Researcher: The target comes from a Bacillus NAD(P)-dependent oxidoreductase of the SDR family, and the binder is a nanobody.

Target sequence: MMNFQHKTVIITGAANGIGEAIACGYAKEGARVVLADIDEEKGKRLEEQLRKESYEVYFIKTDVKQEKDIQRLMSFAAEHCKTIDIFIWQ

Starting nanobody: EVQLVESGGGLVQPGGSLTLSCAASGSISSFNFMAWYRQAPGKKRELVAGIFSNGIAFYMDSVKGRFTISRDNAKNSVYLQMNSLRAEDTAVYYCTASENPHIIIVEDRYWGQGTLVTVSS

This is the structural model for those sequences.
Amino acid sequence: MMNFQHKTVIITGAANGIGEAIACGYAKEGARVVLADIDEEKGKRLEEQLRKESYEVYFIKTDVKQEKDIQRLMSFAAEHCKTIDIFIWQ
Amino acid sequence: EVQLVESGGGLVQPGGSLTLSCAASGSISSFNFMAWYRQAPGKKRELVAGIFSNGIAFYMDSVKGRFTISRDNAKNSVYLQMNSLRAEDTAVYYCTASENPHIIIVEDRYWGQGTLVTVSS
């Protein structure tokens, strides 16, 4: 879907399962993707894989139960991606 | 169909405070995400602050520490407390909401007429 070029998508639970599939799907459609997950090892590995395919992807370790983690996630997305358009929330 | 009606805007001096309110026609307890946006003259709309159904809130860096978003399910309302206002906060403020439990934020889903905040000496 070419409509996601210039869109920023934040995906929680992005390192595993359905979240990973959604992240890959949006990245292939031209979105900037922010991967948010508590699993840093898997998250960074996914970030590296997607960047090797020249997708614009960022990982940030996030516990969605912690307000300070959500604040840091949103500040990160705004700084690096300029816009925040879609949140995929678990 | 959801209707959101903003109120509480006005003219204030720099350093002043205002509380914006957003009344919903449906129960806000069914919304997974609610937010305030603003649009200054000649600029695009920008996200200001958001709040999730579990009460977790976040703020853009330009307003962090000065603004507080809250929701009150009993009053079916969301609020934006704005303190230490600056000239650059002058804008029309809009509230938004999302019902979707998995795809929470769509930038321009519901826009009322907004409420004008003018910060001027």

Where is the binding site?

Modeller: All structures and binding effects here are predictions, not experimental findings. The site spans a target helix carrying E67, I70, Q71, M74 and S75, the preceding V64–Q66 loop, and the I86–I88 strand, flanked by D85 and W89. The nanobody's CDR2 lies against the helix, while CDR3 pairs with the strand. Numbering runs sequentially along each chain, without an antibody scheme.

Researcher: In the binder's CDR3, I103 rests on target I88, I105 grazes target D85 and I86, and E107 sits near the like-charged D85. What does I103L/I105F/E107K do?

Modeller: Predicted binding is about the same, so the starting design remains the parent. F105 reaches target M74, I84, I86 and F87, but L103 only skims the strand. K107 forms a salt bridge with target D85 while approaching the positive target K7. Gains and losses may cancel.

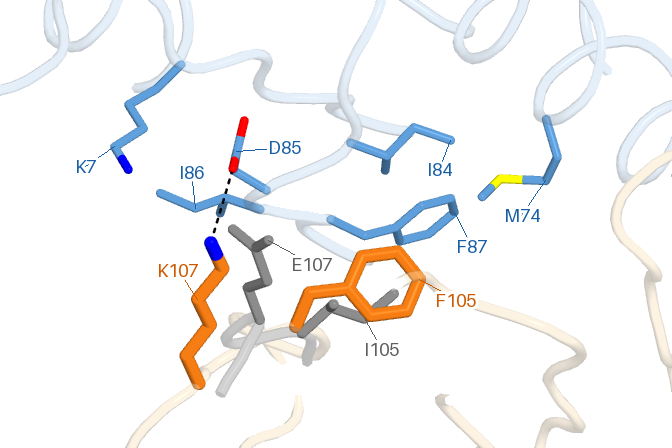
I105F/E107K near target K7, M74, D85 and F87, with old side chains gray, new ones orange and target residues blue. The close-ups each come from a single predicted structure, whose polar contacts are dashed; the description keeps to bonds found in a majority of the models.

Researcher: Binder F58 lies against target I70, Q71 and M74, and binder P101 brushes target W89. How does F58L/P101E fare?

Modeller: It is predicted to bind far worse, with no reliable pose. A smaller side chain on the helix or a more flexible, charged CDR3 could be responsible; this design cannot separate them.

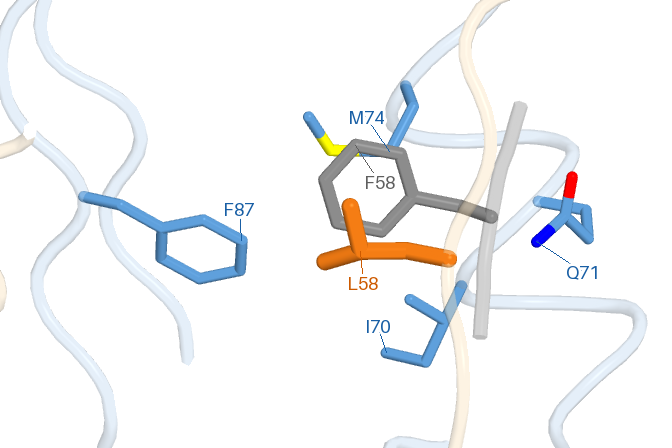
F58L beside target I70, Q71, M74 and F87.

Researcher: What about E107D, shortening the binder's acid near target D85?

Modeller: Expected affinity is essentially unchanged, and the parent stays. D107 forms a salt bridge with target K7, but such pairs often yield little when water competes for both charges.

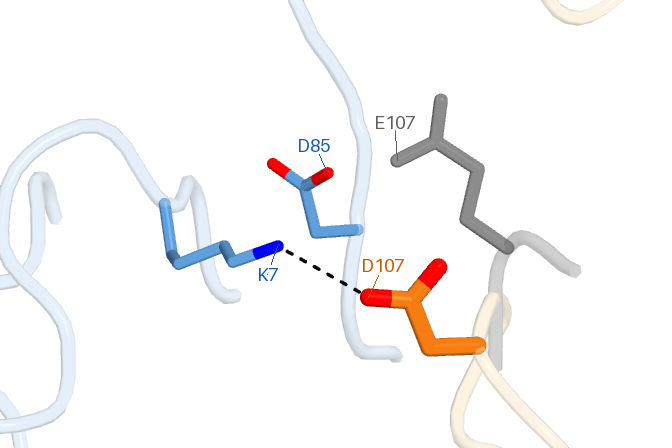
E107D with target K7 and D85.

Researcher: And I105T/E107Y, changing that acid along with the isoleucine that grazes target D85 and I86?

Modeller: The pair is computed to be roughly neutral and is not kept. T105 contacts target I86, Y107 hydrogen-bonds to target K7, and binder H102 gains a hydrogen bond to the target W89 backbone. Binder F58 loses target Q71. Positions 105 and 107 appear tolerant of varied chemistry.

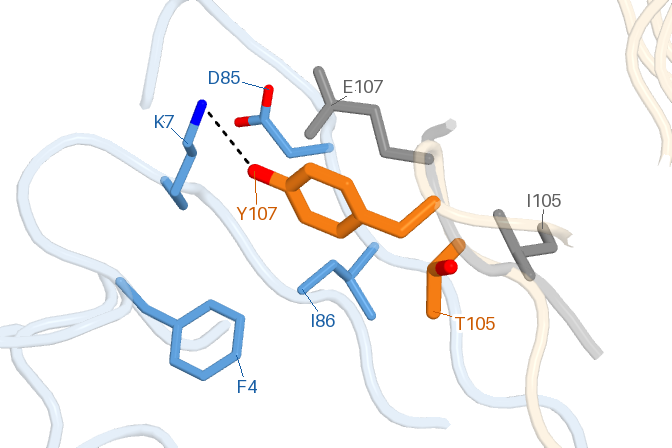
I105T/E107Y near target K7, D85 and I86, with the old binder laid onto the new pose.

Researcher: Binder I56 touches target K65, E67 and I70, while binder H102 pairs backbone to backbone with target W89. What happens with I56E/H102Q?

Modeller: The modelled interface deteriorates sharply, leaving no dependable pose. Glutamate may be repelled by target E67, although a cost from H102Q cannot be excluded.

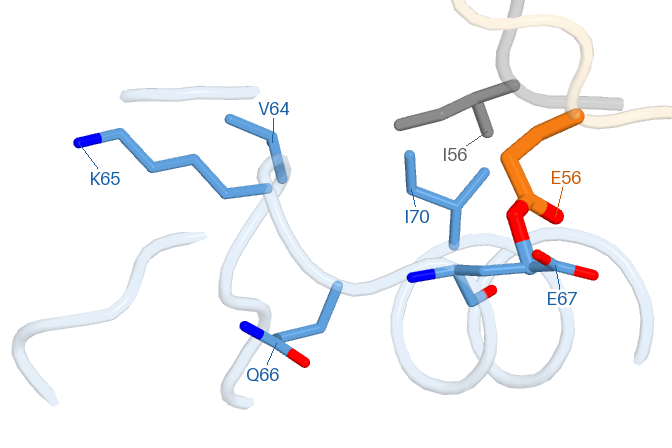
I56E beside target K65, E67 and I70.

Researcher: In CDR2, F52 sits against target F87 and W89. What is the effect of F52R?

Modeller: It is expected to enhance affinity, and this design becomes the parent. R52 lies along target W89 and hydrogen-bonds to its backbone. Binder I56 and F58 also reach W89, though F58 loses target Q71. Closer packing around the tryptophan may explain the gain.

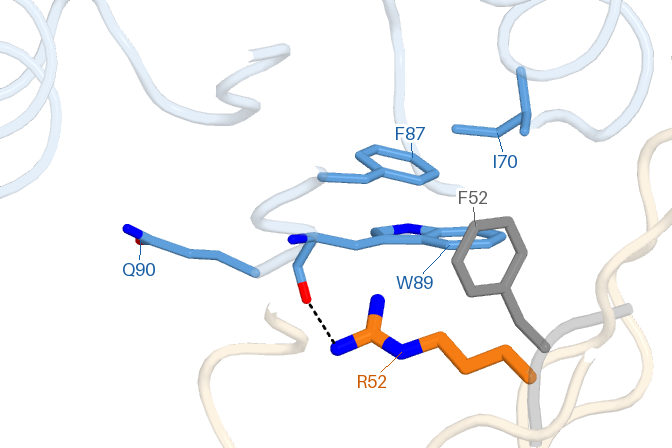
F52R with target I70, F87, W89 and Q90.

Researcher: R52F/I103G reverts that arginine on target W89 and removes a side chain lightly touching target F87 and I88. How does it compare?

Modeller: It is computed to be strongly unfavorable. F52 regains its original contacts, binder I56 and F58 lose target W89, and G103 still skims the strand. The drop exceeds what reversal alone suggests, so glycine probably adds a cost, perhaps by loosening CDR3.

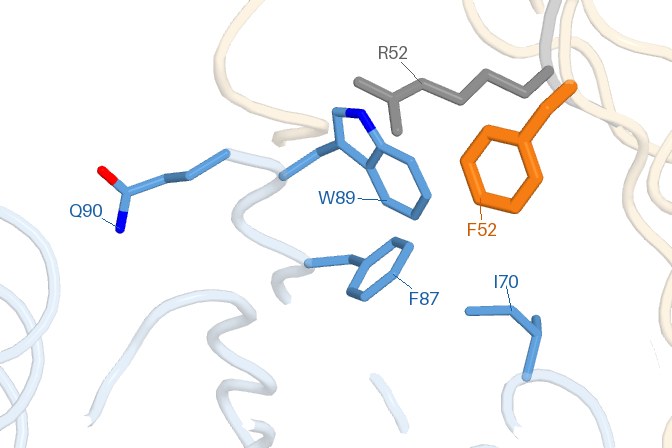
R52F with target I70, F87, W89 and Q90.

Researcher: In the parent, F58 contacts target I70, M74 and W89, and E107 has a salt bridge to target K7. What about F58V/E107D?

Modeller: Predicted binding is much worse, and the pose is too uncertain to describe. Since E107D alone is neutral in the starting design, suspicion falls on valine, which may be too small to cover this hydrophobic patch.

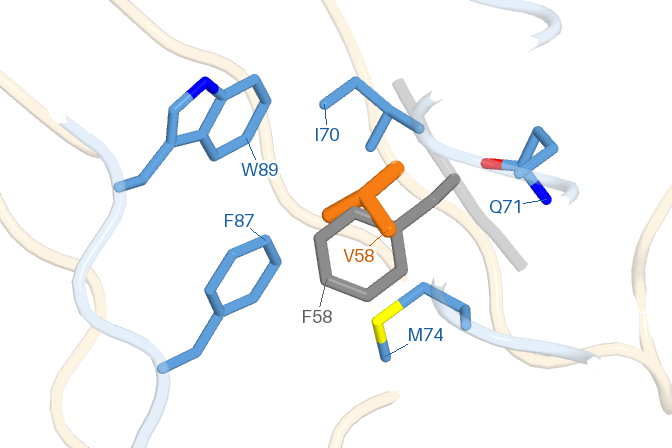
F58V near target I70, M74 and W89.

Researcher: F33 in CDR1 also touches target W89. How does F33M do?

Modeller: It is expected to reduce affinity greatly. M33 still touches W89, and binder M60 and D61 gain packing on the helix, but binder I56 loses target I70. The ring may support neighboring residues in this parent, though the contacts hardly explain so large a drop.

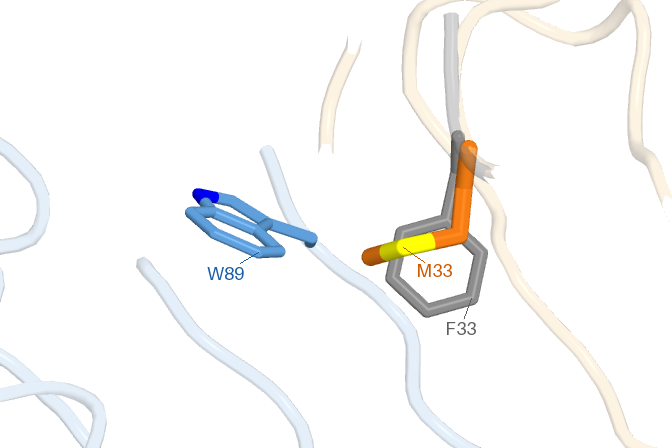
F33M beside target W89.

Researcher: What does I56E do alone, with the isoleucine now against target K65, E67, I70 and W89?

Modeller: The modelled interface deteriorates severely. The pose shifts, E56 retains only W89, and binder K64 leaves target Q71. A negative charge probably fits poorly between the target's acidic E67 and nonpolar I70.

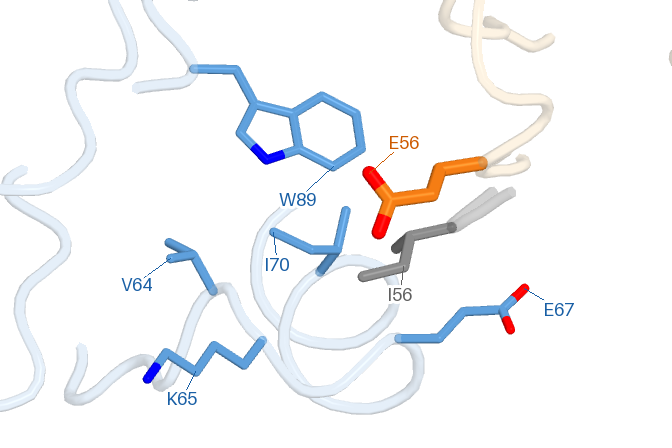
I56E near target K65, E67, I70 and W89.

Researcher: And F58A, removing the ring that lies on target I70, M74 and W89?

Modeller: That design is predicted to bind far worse. The nanobody moves, placing A58 against target M74, F87 and W89, and framework L47 against target I84 and F87. Binder I56 loses target I70, and the salt bridge to target K7 breaks. This single mutation suggests that F58 anchors the pose.

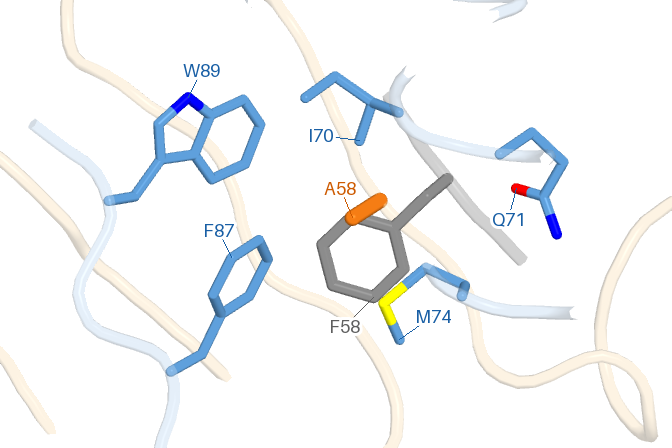
F58A with target I70, M74, F87 and W89.

Researcher: R109 in CDR3 makes no lasting contact with the target. What comes of R109L?

Modeller: It is computed to be favorable and joins F52R in the parent. L109 has no stable contact either, but binder I103, I105 and V106 now settle against target I88, I86 and F87, respectively. Target W89 loses its hydrogen bond from binder R52 and its contacts with binder I56 and F58. The benefit seems indirect, perhaps through the shape of CDR3.

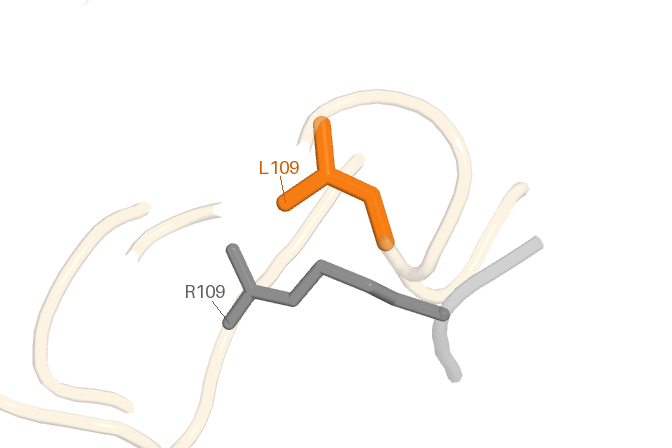
R109L, with no target residue close enough to draw.

Researcher: Binder I56 is back to touching target K65, E67 and I70. How about I56Y?

Modeller: The modelled interface is about as good as before, so the parent stands. Y56 contacts target K65 and E67 and hydrogen-bonds to the K65 backbone, which may offset losing I70.

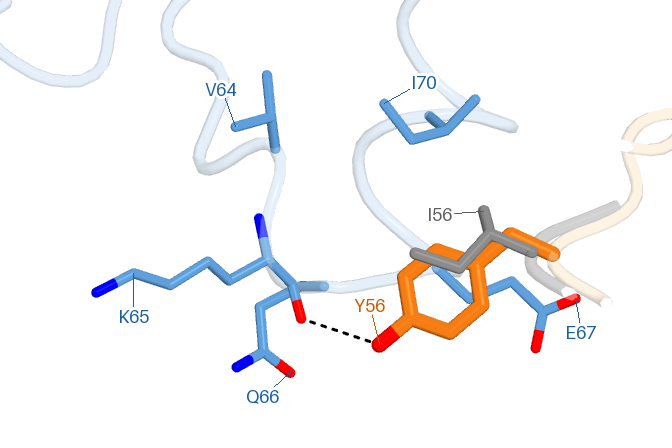
I56Y beside target K65, E67 and I70.

Researcher: Binder F33 now has no persistent contact, R52 rests on target W89, and I56 on target K65, E67 and I70. What does F33M/R52L/I56H give?

Modeller: A design predicted to bind better, which becomes the parent. M33 reaches target F87, L52 covers target W89, H56 contacts target K65 and E67, and binder M60 gains target M74. Nonpolar side chains plausibly suit the two aromatic rings, but no single mutation can take the credit. F33M is strongly unfavorable alone in an earlier parent, so its effect apparently depends on its surroundings.

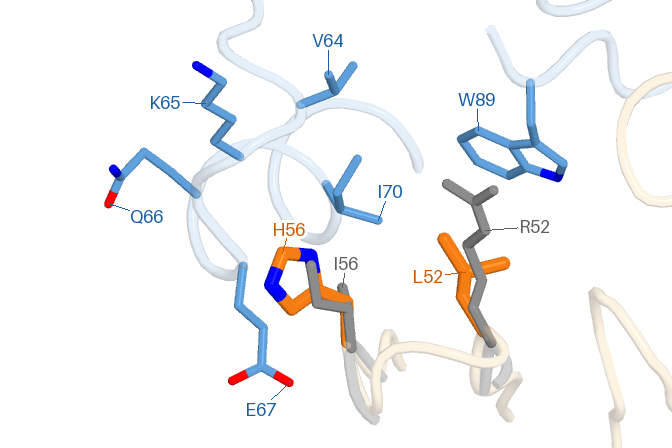
R52L/I56H near target K65, E67, I70 and W89.

Researcher: Binder Y59 hydrogen-bonds through its backbone to target Q71, while binder S98 has no consistent contact. What about Y59T/S98D?

Modeller: The modelled interface improves, and both mutations are carried forward. T59 keeps the backbone bond, and D98 still lacks a regular target partner. Binder H56 gains a hydrogen bond to the target V64 backbone and contact with target Q66, binder D61 packs against target S75, and binder I104 loses target W89. A small repositioning may be responsible, but which mutation drives it is unclear.

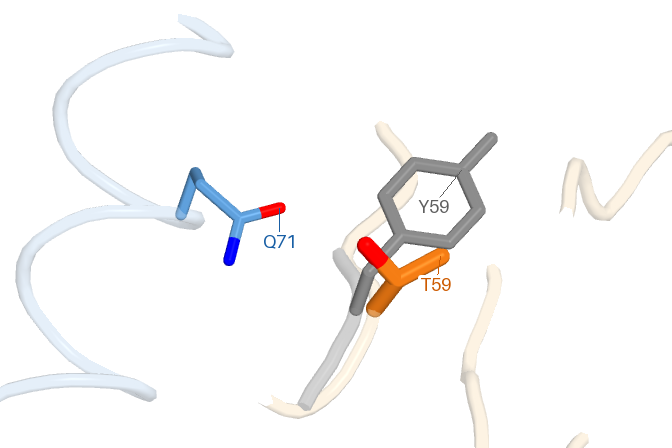
Y59T beside target Q71.

Researcher: Binder M33 now touches both target F87 and W89. How does M33L compare?

Modeller: Expected affinity is greatly reduced, so M33 stays. L33 keeps only F87. Binder H56 switches its hydrogen bond from the backbone of target V64 to that of K65, and loses packing against K65 and Q66. In this setting, branched leucine may lack the reach to span both rings.

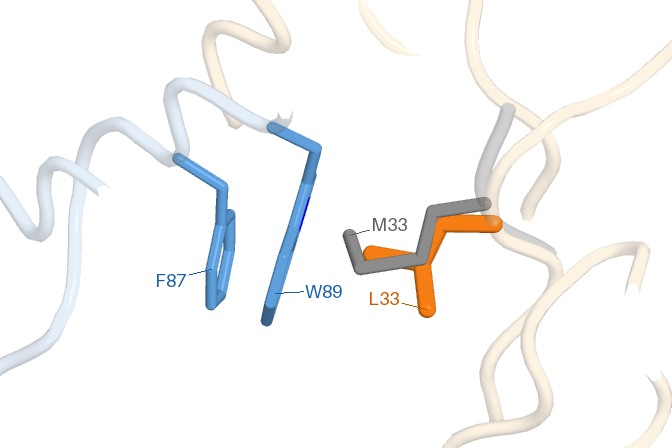
M33L with target F87 and W89.

Researcher: Which design is best overall?

Modeller: The one carrying F33M/F52L/I56H/Y59T/S98D/R109L, which is predicted to bind far better than the start and has a confidently modelled interface.

Its sequence: EVQLVESGGGLVQPGGSLTLSCAASGSISSFNMMAWYRQAPGKKRELVAGILSNGHAFTMDSVKGRFTISRDNAKNSVYLQMNSLRAEDTAVYYCTADENPHIIIVEDLYWGQGTLVTVSS

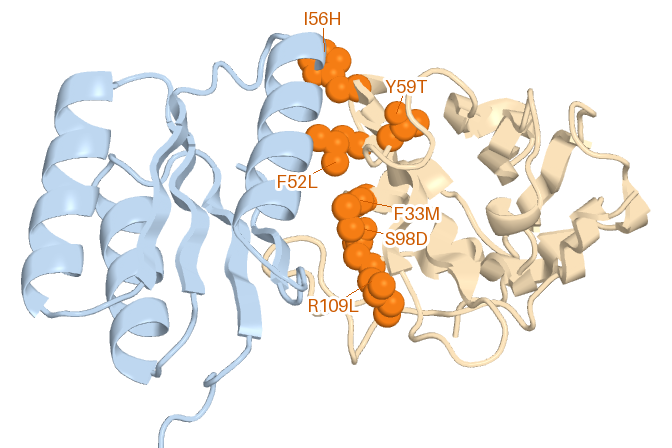
The final complex, with the target pale blue, the binder pale orange and side chains that differ from the start as orange spheres.

Researcher: What does this target want from a binder?

Modeller: The predictions favor hydrophobic cover for the helix and nearby aromatic rings: binder F58 on target I70, Q71 and M74, with binder M33 and L52 together around target F87 and W89. At binder position 56, they favor a side chain without negative charge that can pack against the target's V64–E67 stretch, as histidine does while also donating a hydrogen bond.

Backbone hydrogen bonds complete the modelled interface: binder I104 and V106 pair with target F87 and D85, and binder A57 and T59 bond to target E67 and Q71. Binder I103 supplies nonpolar bulk on target I88, and leucine at 109 seems to help indirectly. Binder positions 105 and 107 tolerate change, with no net gain from the polar contacts tried.

The predictions argue against shrinking binder F58, placing glutamate at 56 or leucine at 33, and probably against glycine at 103. They favor choosing position 33 together with its neighbors.